User: The target is bacterial 7,8-dihydroneopterin aldolase.

Target sequence: MDSIRINDLKIPARHGVYDFEKSKDGIFEIDLELFCNLKGAGISDRLGDTLDYQEIISFTIEEFTKKRYKLVEAVAESVCRRLLKEFQIEKVVIRVRKPHAPIKADFKNVEVELTRVKK

Starting minibinder: SREEYRRLAERFARMSRDAGRRGGMEGSRIYAALYAMYKNLAEGAERDEDELEFLERFSRAAMEEYERSQ

This is the structural model for those sequences.
Amino acid sequence: MDSIRINDLKIPARHGVYDFEKSKDGIFEIDLELFCNLKGAGISDRLGDTLDYQEIISFTIEEFTKKRYKLVEAVAESVCRRLLKEFQIEKVVIRVRKPHAPIKADFKNVEVELTRVKK
Amino acid sequence: SREEYRRLAERFARMSRDAGRRGGMEGSRIYAALYAMYKNLAEGAERDEDELEFLERFSRAAMEEYERSQ
């Protein structure tokens, strides 16, 4: 199945249970893989026959930032469910990287990945 | 106000383009996200009051950092 990837979308937000007094630490990184049929648009060369990824980015940012969730999995779930409902997408993969992990270990970040399929 | 959100969106759009021209791609992407957030608000998007307060604090810090980079 064909897909569109939106990579490393940066979104200011404050999900989680940590103290956010350090506002600059609230930049989440998001990848989206949107599985859909692109054959029609590839043949027609018409913008109306493909996904409007600019609209999807705007929609994702809104869903990600309109309220605070305690769990990154919860906001990721909400984004996936809303994308499948509002757009012609058969399957979505979302990856969310948290901006902070004050863990005494040498690593860059923790990443949560969800896969959801339209019912 | 919607008018104020529209002005902020335009400001961050300009900051994003300017940062991109200077090779500051990290800053450019952050300003583009702020542009999208204020554009959505100008178009009637709703957010919890606490999330609006966070956005205001974040965007002010971003503007101050941008000014220091001039």
């Amino acid at each position: 199945m064909d897909s569109i990837r939106i990579n490393d979308l940066k979104i200011p937000a404050r999900h989680g249970v940590y103290d956010f007094e350090k506002s600059k630490d609230g930049i989440f990184e998001i990848d989206l893989e949107l599985f859909c049929n692109l054959k029609g648009a590839g043949i027609s060369d018409r913008l109306g026959d493909t996904l409007d990824y600019q609209e999807i980015i705007s929609f994702t940012i809104e869903e990600f930032t309109k309220k605070r969730y305690k769990l990154v999995e919860a906001v990721a779930e909400s984004v996936c469910r809303r994308l499948l409902k509002e757009f012609q997408i058969e399957k979505v993969v979302i990856r969310v990287r948290k901006p902070h992990a004050p863990i005494k270990a040498d690593f860059k970040n923790v990443e949560v990945e969800l896969t959801r399929v339209k019912k | 106000s919607r008018e104020e959100y529209r002005r902020l969106a335009e400001r961050f759009a300009r900051m994003s383009r300017d940062a991109g021209r200077r090779g500051g791609m990290e800053g450019s992407r952050i300003y583009a996200a702020l542009y999208a957030m204020y554009k959505n608000l100008a178009e009637g998007a709703e957010r919890d009051e606490d999330e609006l307060e966070f956005l205001e604090r974040f965007s002010r810090a971003a503007m101050e950092e941008y000014e220091r980079s001039q």

Model: All structures and binding effects discussed here are computed predictions, not experimental findings.

User: What does N40R+R47E do to the binder?

Model: It ranks far worse than the start. Binder Asn40, on helix 2, originally hydrogen-bonds to target Ser58, while loop residue Arg47 forms a salt bridge with target Glu62, hydrogen-bonds to Thr65 and lies against Thr65 and Lys66. The variant has no reliable placement. Glutamate may be repelled by Glu62, but the two changes are not separated here.

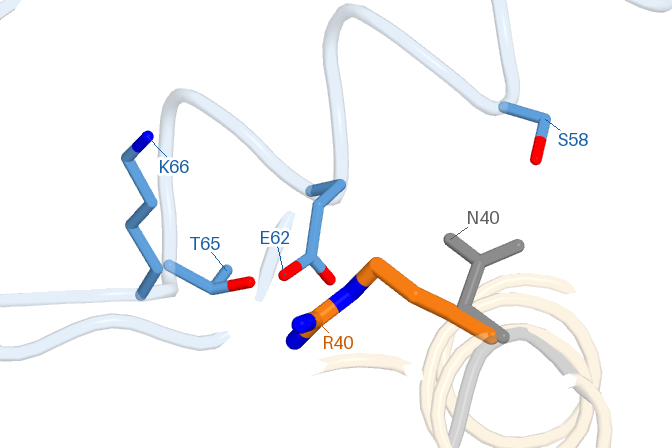
N40R is overlaid on the earlier pose, with the old side chain gray, the new one orange, and target Ser58, Glu62, Thr65 and Lys66 blue. These views use one predicted model apiece and draw its polar contacts as dashes; some don't hold up in repeat predictions, and the text doesn't count them.

User: What about D48M?

Model: This design is predicted to bind much more weakly than the start. Asp48, in the binder's loop, only grazes target Lys66 and Lys67, yet methionine leaves the binding mode uncertain. A negative charge near those lysines may matter even without close contact.

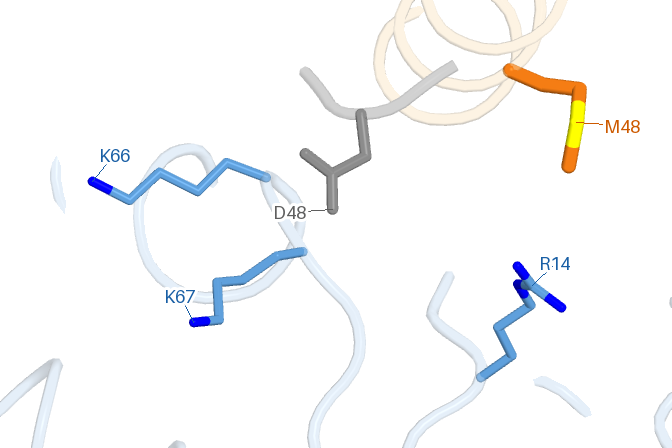
D48M is overlaid on the earlier pose near target Arg14, Lys66 and Lys67.

User: And N40D?

Model: The calculation strongly disfavors it relative to the start. The binder's amide that hydrogen-bonds to target Ser58 becomes a carboxylate, and no dependable complex emerges. Aspartate is similar in size, so losing a hydrogen-bond donor or adding charge near target Glu62 is a likelier cause than crowding.

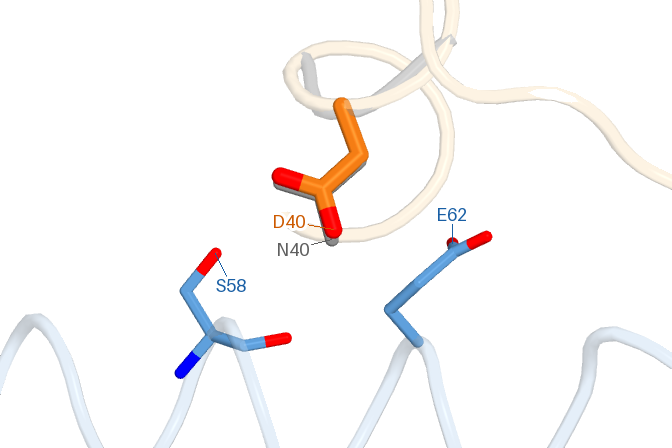
N40D appears on the earlier pose beside target Ser58 and Glu62.

User: How does R47Y fare?

Model: It is expected to be a much weaker binder than the start. Tyrosine in the binder's loop could still pack and hydrogen-bond, but cannot reproduce arginine's salt bridge to target Glu62. With the variant's position unresolved, that explanation remains an inference.

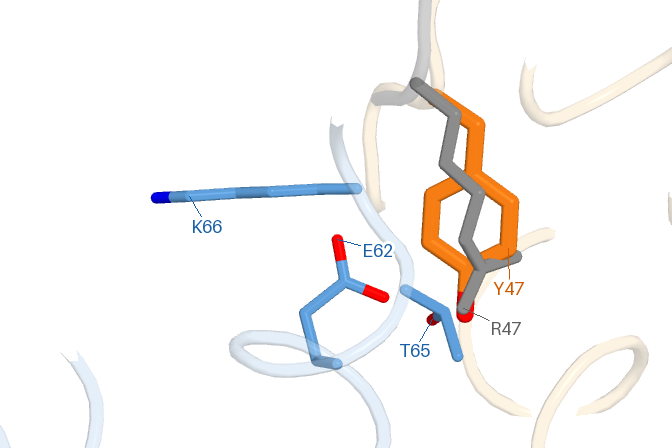
R47Y is set on the earlier pose with target Glu62, Thr65 and Lys66.

User: What happens with A33E+D48H?

Model: The predicted effect is strongly negative against the start. Ala33 on binder helix 2 lightly touches target Lys10 and Pro12, and binder Asp48 sits by target Lys66 and Lys67. The variant cannot be placed with confidence. Glutamate may fit poorly beside the proline, histidine may forfeit a useful negative charge, or both.

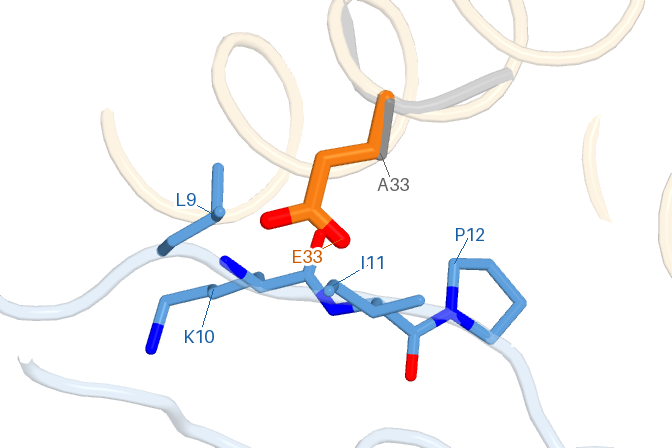
A33E is overlaid on the earlier pose by target Leu9, Lys10, Ile11 and Pro12.

User: What does A45R do?

Model: It ranks about the same as the start, which remains the working design. Alanine in the binder's loop scarcely reaches target Glu62, whereas arginine rests against it. Binder Asn40 also gains packing and a hydrogen bond with Glu62, and binder Asp50 gains a backbone hydrogen bond to target Arg14. These extra contacts bring no clear benefit.

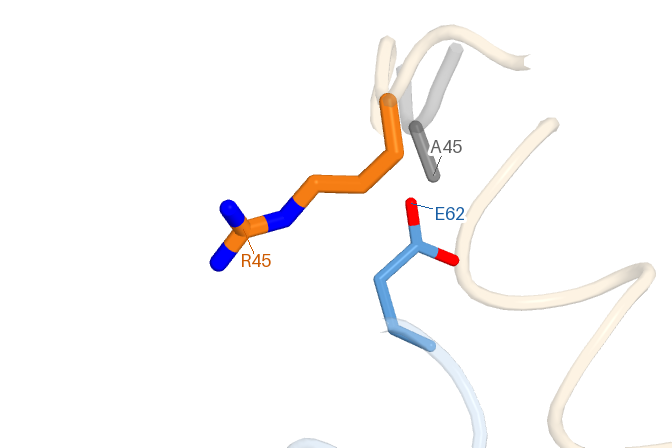
A45R is shown with target Glu62.

User: And N40D+F58M?

Model: This pair ranks far worse than the start. Phe58, on binder helix 3, originally covers target Pro12 and Ile27, and the variant finds no convincing pose. Methionine may cover that nonpolar patch less well, but N40D alone already carries a large penalty, so F58M cannot be judged.

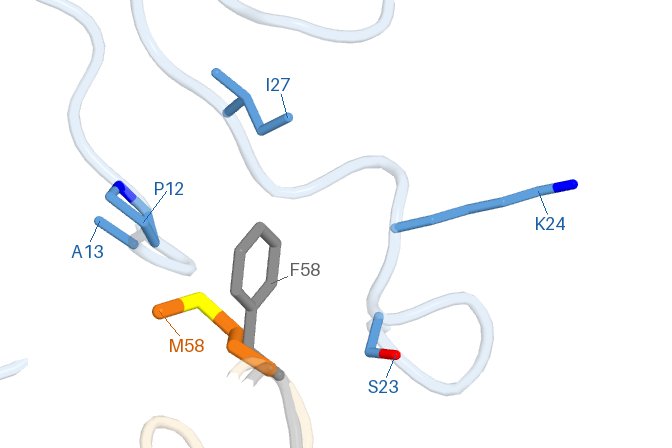
F58M appears on the earlier pose near target Pro12, Ala13 and Ile27.

User: What about R47D?

Model: Binding is predicted to be much weaker than for the start. A short acid replaces the binder arginine that reaches target Glu62, Thr65 and Lys66, leaving no trustworthy pose. Together with the tyrosine result, this suggests that the position needs length and positive charge.

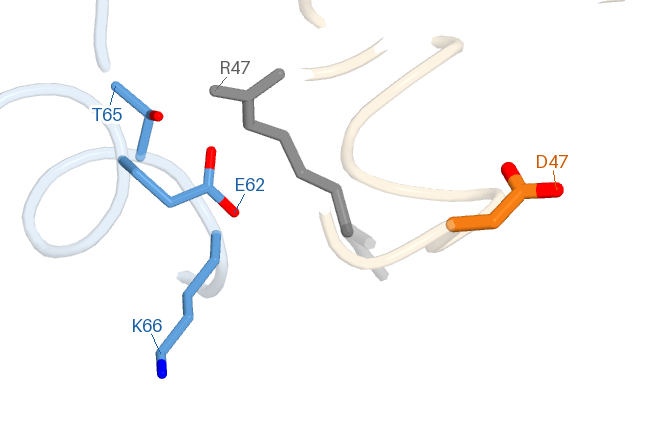
R47D is set on the earlier pose beside target Glu62, Thr65 and Lys66.

User: How does F54W compare?

Model: It is predicted to bind much more tightly than the start and becomes the working design. On binder helix 3, both rings lie against target Pro12, Ala13 and Arg14. The larger indole probably covers the proline ring and the nonpolar part of the arginine more fully. The gain comes even though binder Met37 loses its packing with Pro12.

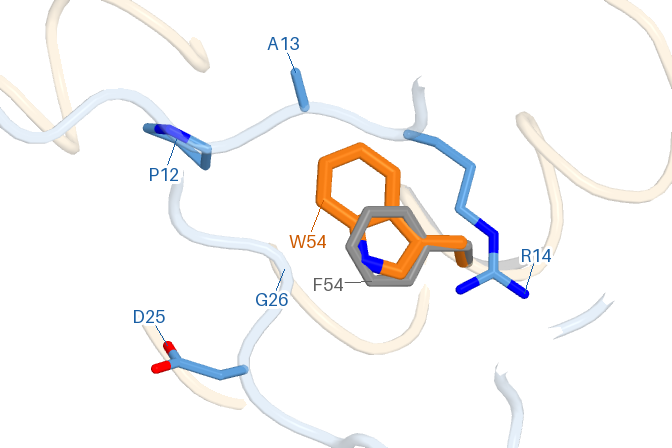
F54W is shown with target Pro12, Ala13 and Arg14, the old binder overlaid on the new pose.

User: What does adding E26R do?

Model: The calculation strongly disfavors it against the working design. Glu26 on binder helix 2 leans on target Lys10, and with arginine there is no settled arrangement. Placing a positive charge beside that lysine plausibly turns attraction into repulsion.

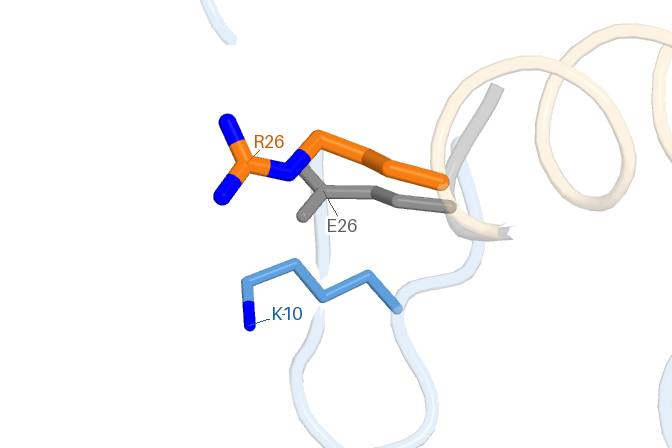
E26R is overlaid on the earlier pose next to target Lys10.

User: And I30M+N40S?

Model: It is expected to be a far weaker binder. In the working design, these helix 2 residues sit differently than at the start: Ile30 contacts target Pro12, and Asn40 just brushes target Lys66. The variant's contacts are uncertain. Flexible methionine may fit the proline less snugly than branched isoleucine, though serine could also be responsible.

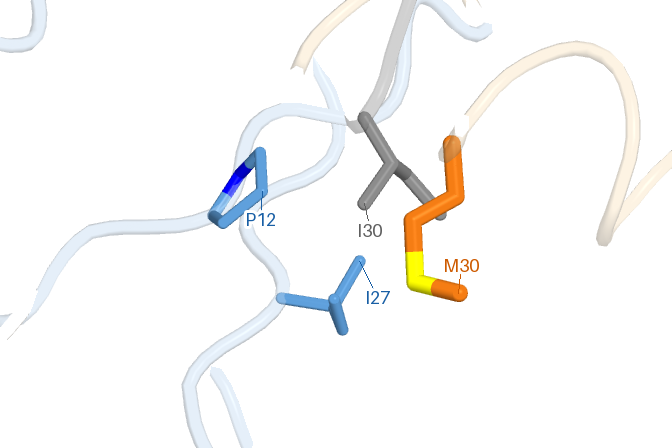
I30M is shown near target Pro12 and Ile27.

User: What comes of R29I+F58R?

Model: The predicted effect is positive, and both changes join F54W in the working design. Arg29 on binder helix 2 starts out in a salt bridge with target Asp8, but in the F54W design it lies on target Leu9, Ile57 and Ile61. Isoleucine keeps the Ile61 contact and may suit this nonpolar surface better. Binder Arg58 only skims target Pro12, Asp25 and Ile27, giving up phenylalanine's packing, while binder Asp50 gains contact with target Lys22. Neither change can be credited alone.

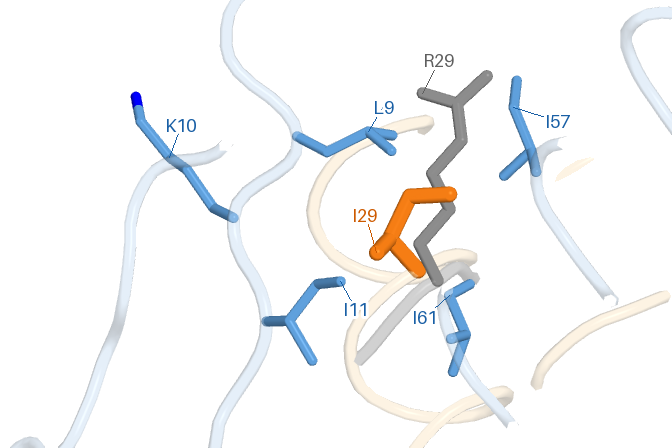
R29I is shown among target Leu9, Lys10, Ile11, Ile57 and Ile61.

User: What about D18I?

Model: The predicted effect is roughly neutral, so the change is not kept. Position 18 is on binder helix 1, where neither side chain makes a lasting contact with the target. Binder Asp50 loses its packing against target Lys22 at no evident cost.

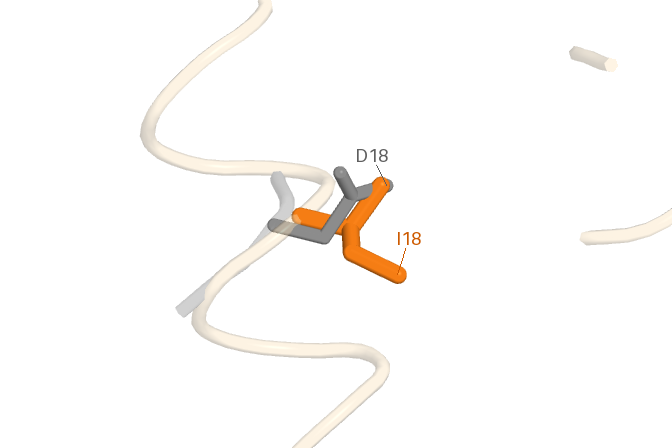
D18I is shown with no target residue close enough to draw.

User: How does M37H+W54Q fare?

Model: It ranks far worse than the working design. Met37 on binder helix 2 rests on target Thr65, and binder Trp54 spans target Pro12, Ala13 and Arg14. With both made more polar, no reliable complex is predicted. Losing the indole is a plausible cause given the F54W result, but histidine may contribute.

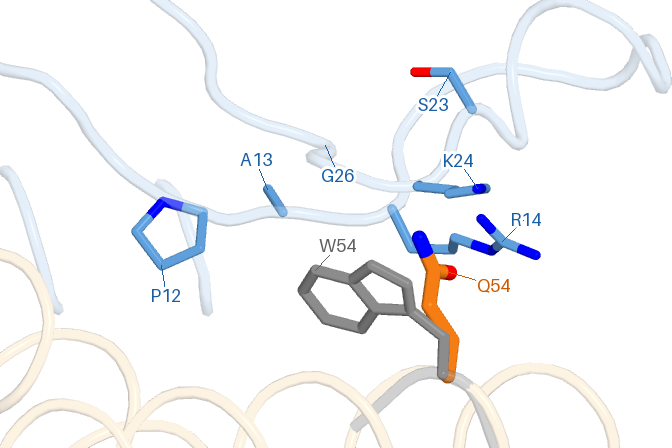
W54Q appears on the earlier pose near target Pro12, Ala13 and Arg14.

User: And A33M?

Model: This change is predicted to make binding much weaker. In the working design, binder Ala33 sits directly against target Pro12, and methionine leaves the pose in doubt. There is probably room for little more than a methyl group, which also fits the design containing A33E.

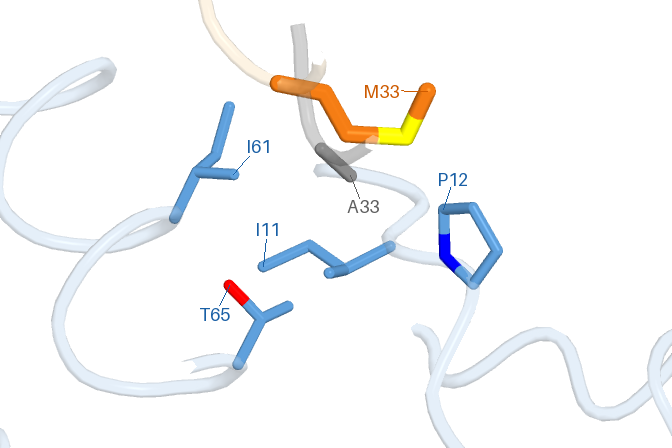
A33M is shown with target Ile11, Pro12, Ile61 and Thr65.

User: What does R47K do?

Model: It ranks worse than the working design. There, binder Arg47 hydrogen-bonds to the backbone of target Thr65 and Lys66, whereas lysine hardly reaches Thr65. A new hydrogen bond from binder Asn40 to the Lys66 backbone does not compensate. Charge alone seems insufficient: arginine's guanidinium, with several spread-out donors, offers something that every replacement tried here lacks.

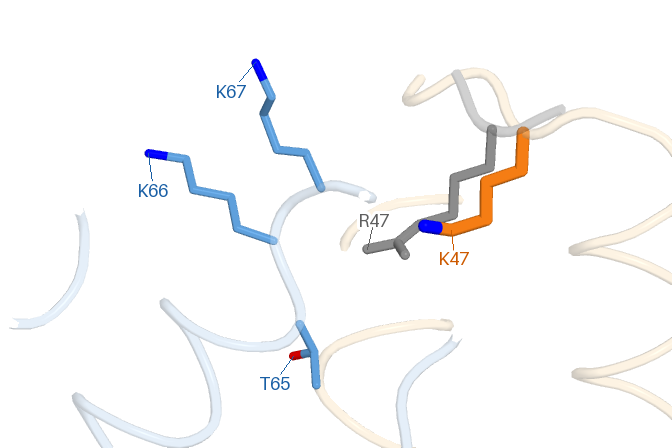
R47K is shown beside target Thr65, Lys66 and Lys67.

User: What about N40D+R58M?

Model: The pair is strongly disfavored by the calculation relative to the working design. Before and after, binder position 40 only grazes target Lys66, and position 58 skims target Pro12, Asp25 and Ile27. Binder Asp50 loses its packing with target Lys22, but that also happens harmlessly with D18I. The contacts do not explain the drop, although N40D is suspect from its earlier result alone.

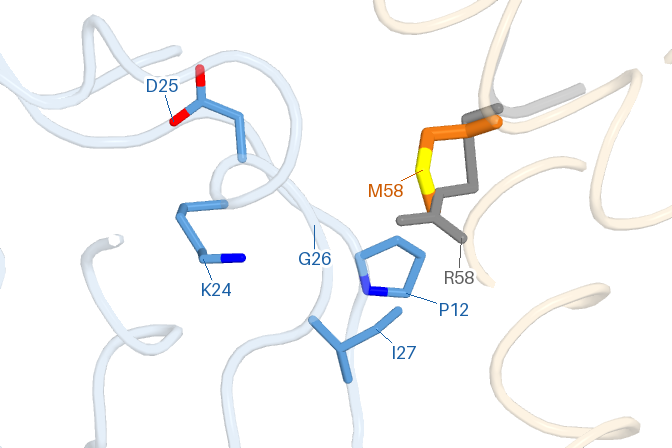
R58M is shown near target Pro12, Asp25 and Ile27.

User: How does I29Y+D50Q compare?

Model: It is predicted to bind far more weakly than the working design. Asp50 on binder helix 3 forms salt bridges with target Arg14 and Arg68 and contacts Lys22, while glutamine merely brushes Arg14 and Lys22. At binder position 29, tyrosine shifts the packing from target Ile61 to Leu9 and Ile57. The lost salt bridges probably outweigh relief of a like-charge approach between binder Arg57 and target Arg14, but tyrosine's share is unknown.

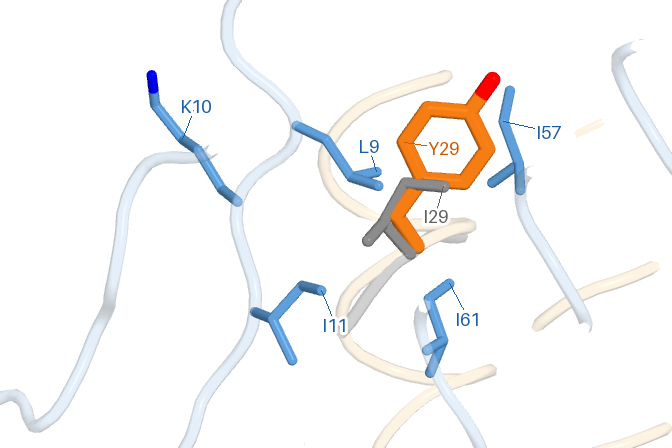
I29Y is shown among target Leu9, Ile57 and Ile61.

User: And A32Y?

Model: It is favored by the calculation and becomes the working design. Ala32 on binder helix 2 scarcely meets target Ile61, whereas tyrosine lies along target Ser58, Ile61 and Glu62 and hydrogen-bonds to Glu62. A ring with a polar tip appears to suit this partly nonpolar, partly acidic helix face, even though binder Glu26 loses its packing with target Lys10.

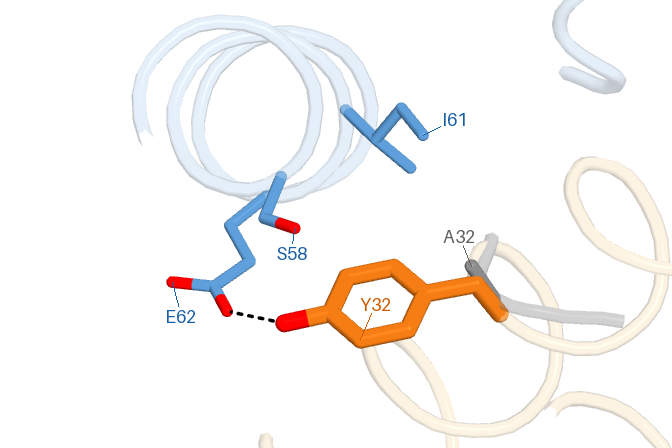
A32Y is shown with target Ser58, Ile61 and Glu62.

User: Which design ranks best overall, and what does this target want from a binder?

Model: The best carries R29I+A32Y+F54W+F58R. It has a confidently modelled interface and is predicted to bind much more tightly than the start.

Its sequence is: SREEYRRLAERFARMSRDAGRRGGMEGSIIYYALYAMYKNLAEGAERDEDELEWLERRSRAAMEEYERSQ

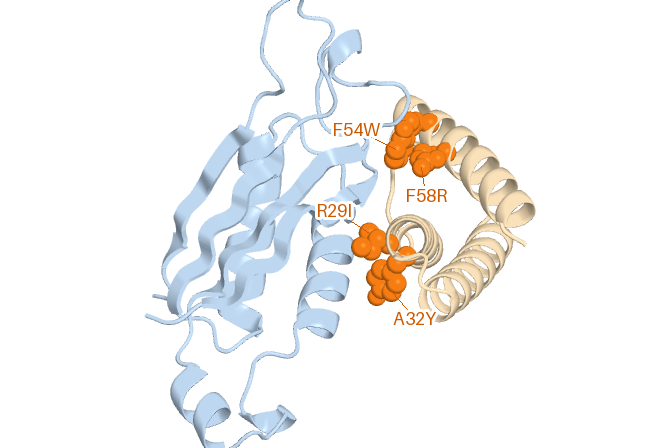
The final complex shows the target in pale blue and the binder in pale orange, with side chains that differ from the start as orange spheres.

The predictions favor two aromatic side chains on the binder, each supported by a single change: Trp54 over target Pro12, Ala13 and Arg14, and Tyr32 against target Ser58, Ile61 and Glu62. Binder helix 2 supplies further nonpolar packing, with Ile30 and a small Ala33 on target Pro12, Ala36 on Glu62 and Met37 on Thr65. Binder Ile29 and Arg58 are supported only as a pair.

Among polar contacts, the predictions favor binder Arg47 donating hydrogen bonds to the backbone of target Thr65 and Lys66. They also favor acids facing the target's basic loops: binder Asp48 pairs with target Arg68, binder Asp50 pairs with target Arg14, Lys22 and Arg68, and binder Glu51 lies against both arginines.

On the binder, the calculation disfavors replacing Arg47, even with lysine, as well as bulk at 33, aspartate at 40, arginine at 26 and methionine at 48. Losing the charge at 50 or the ring at 54 also looks costly, though that evidence comes from paired changes.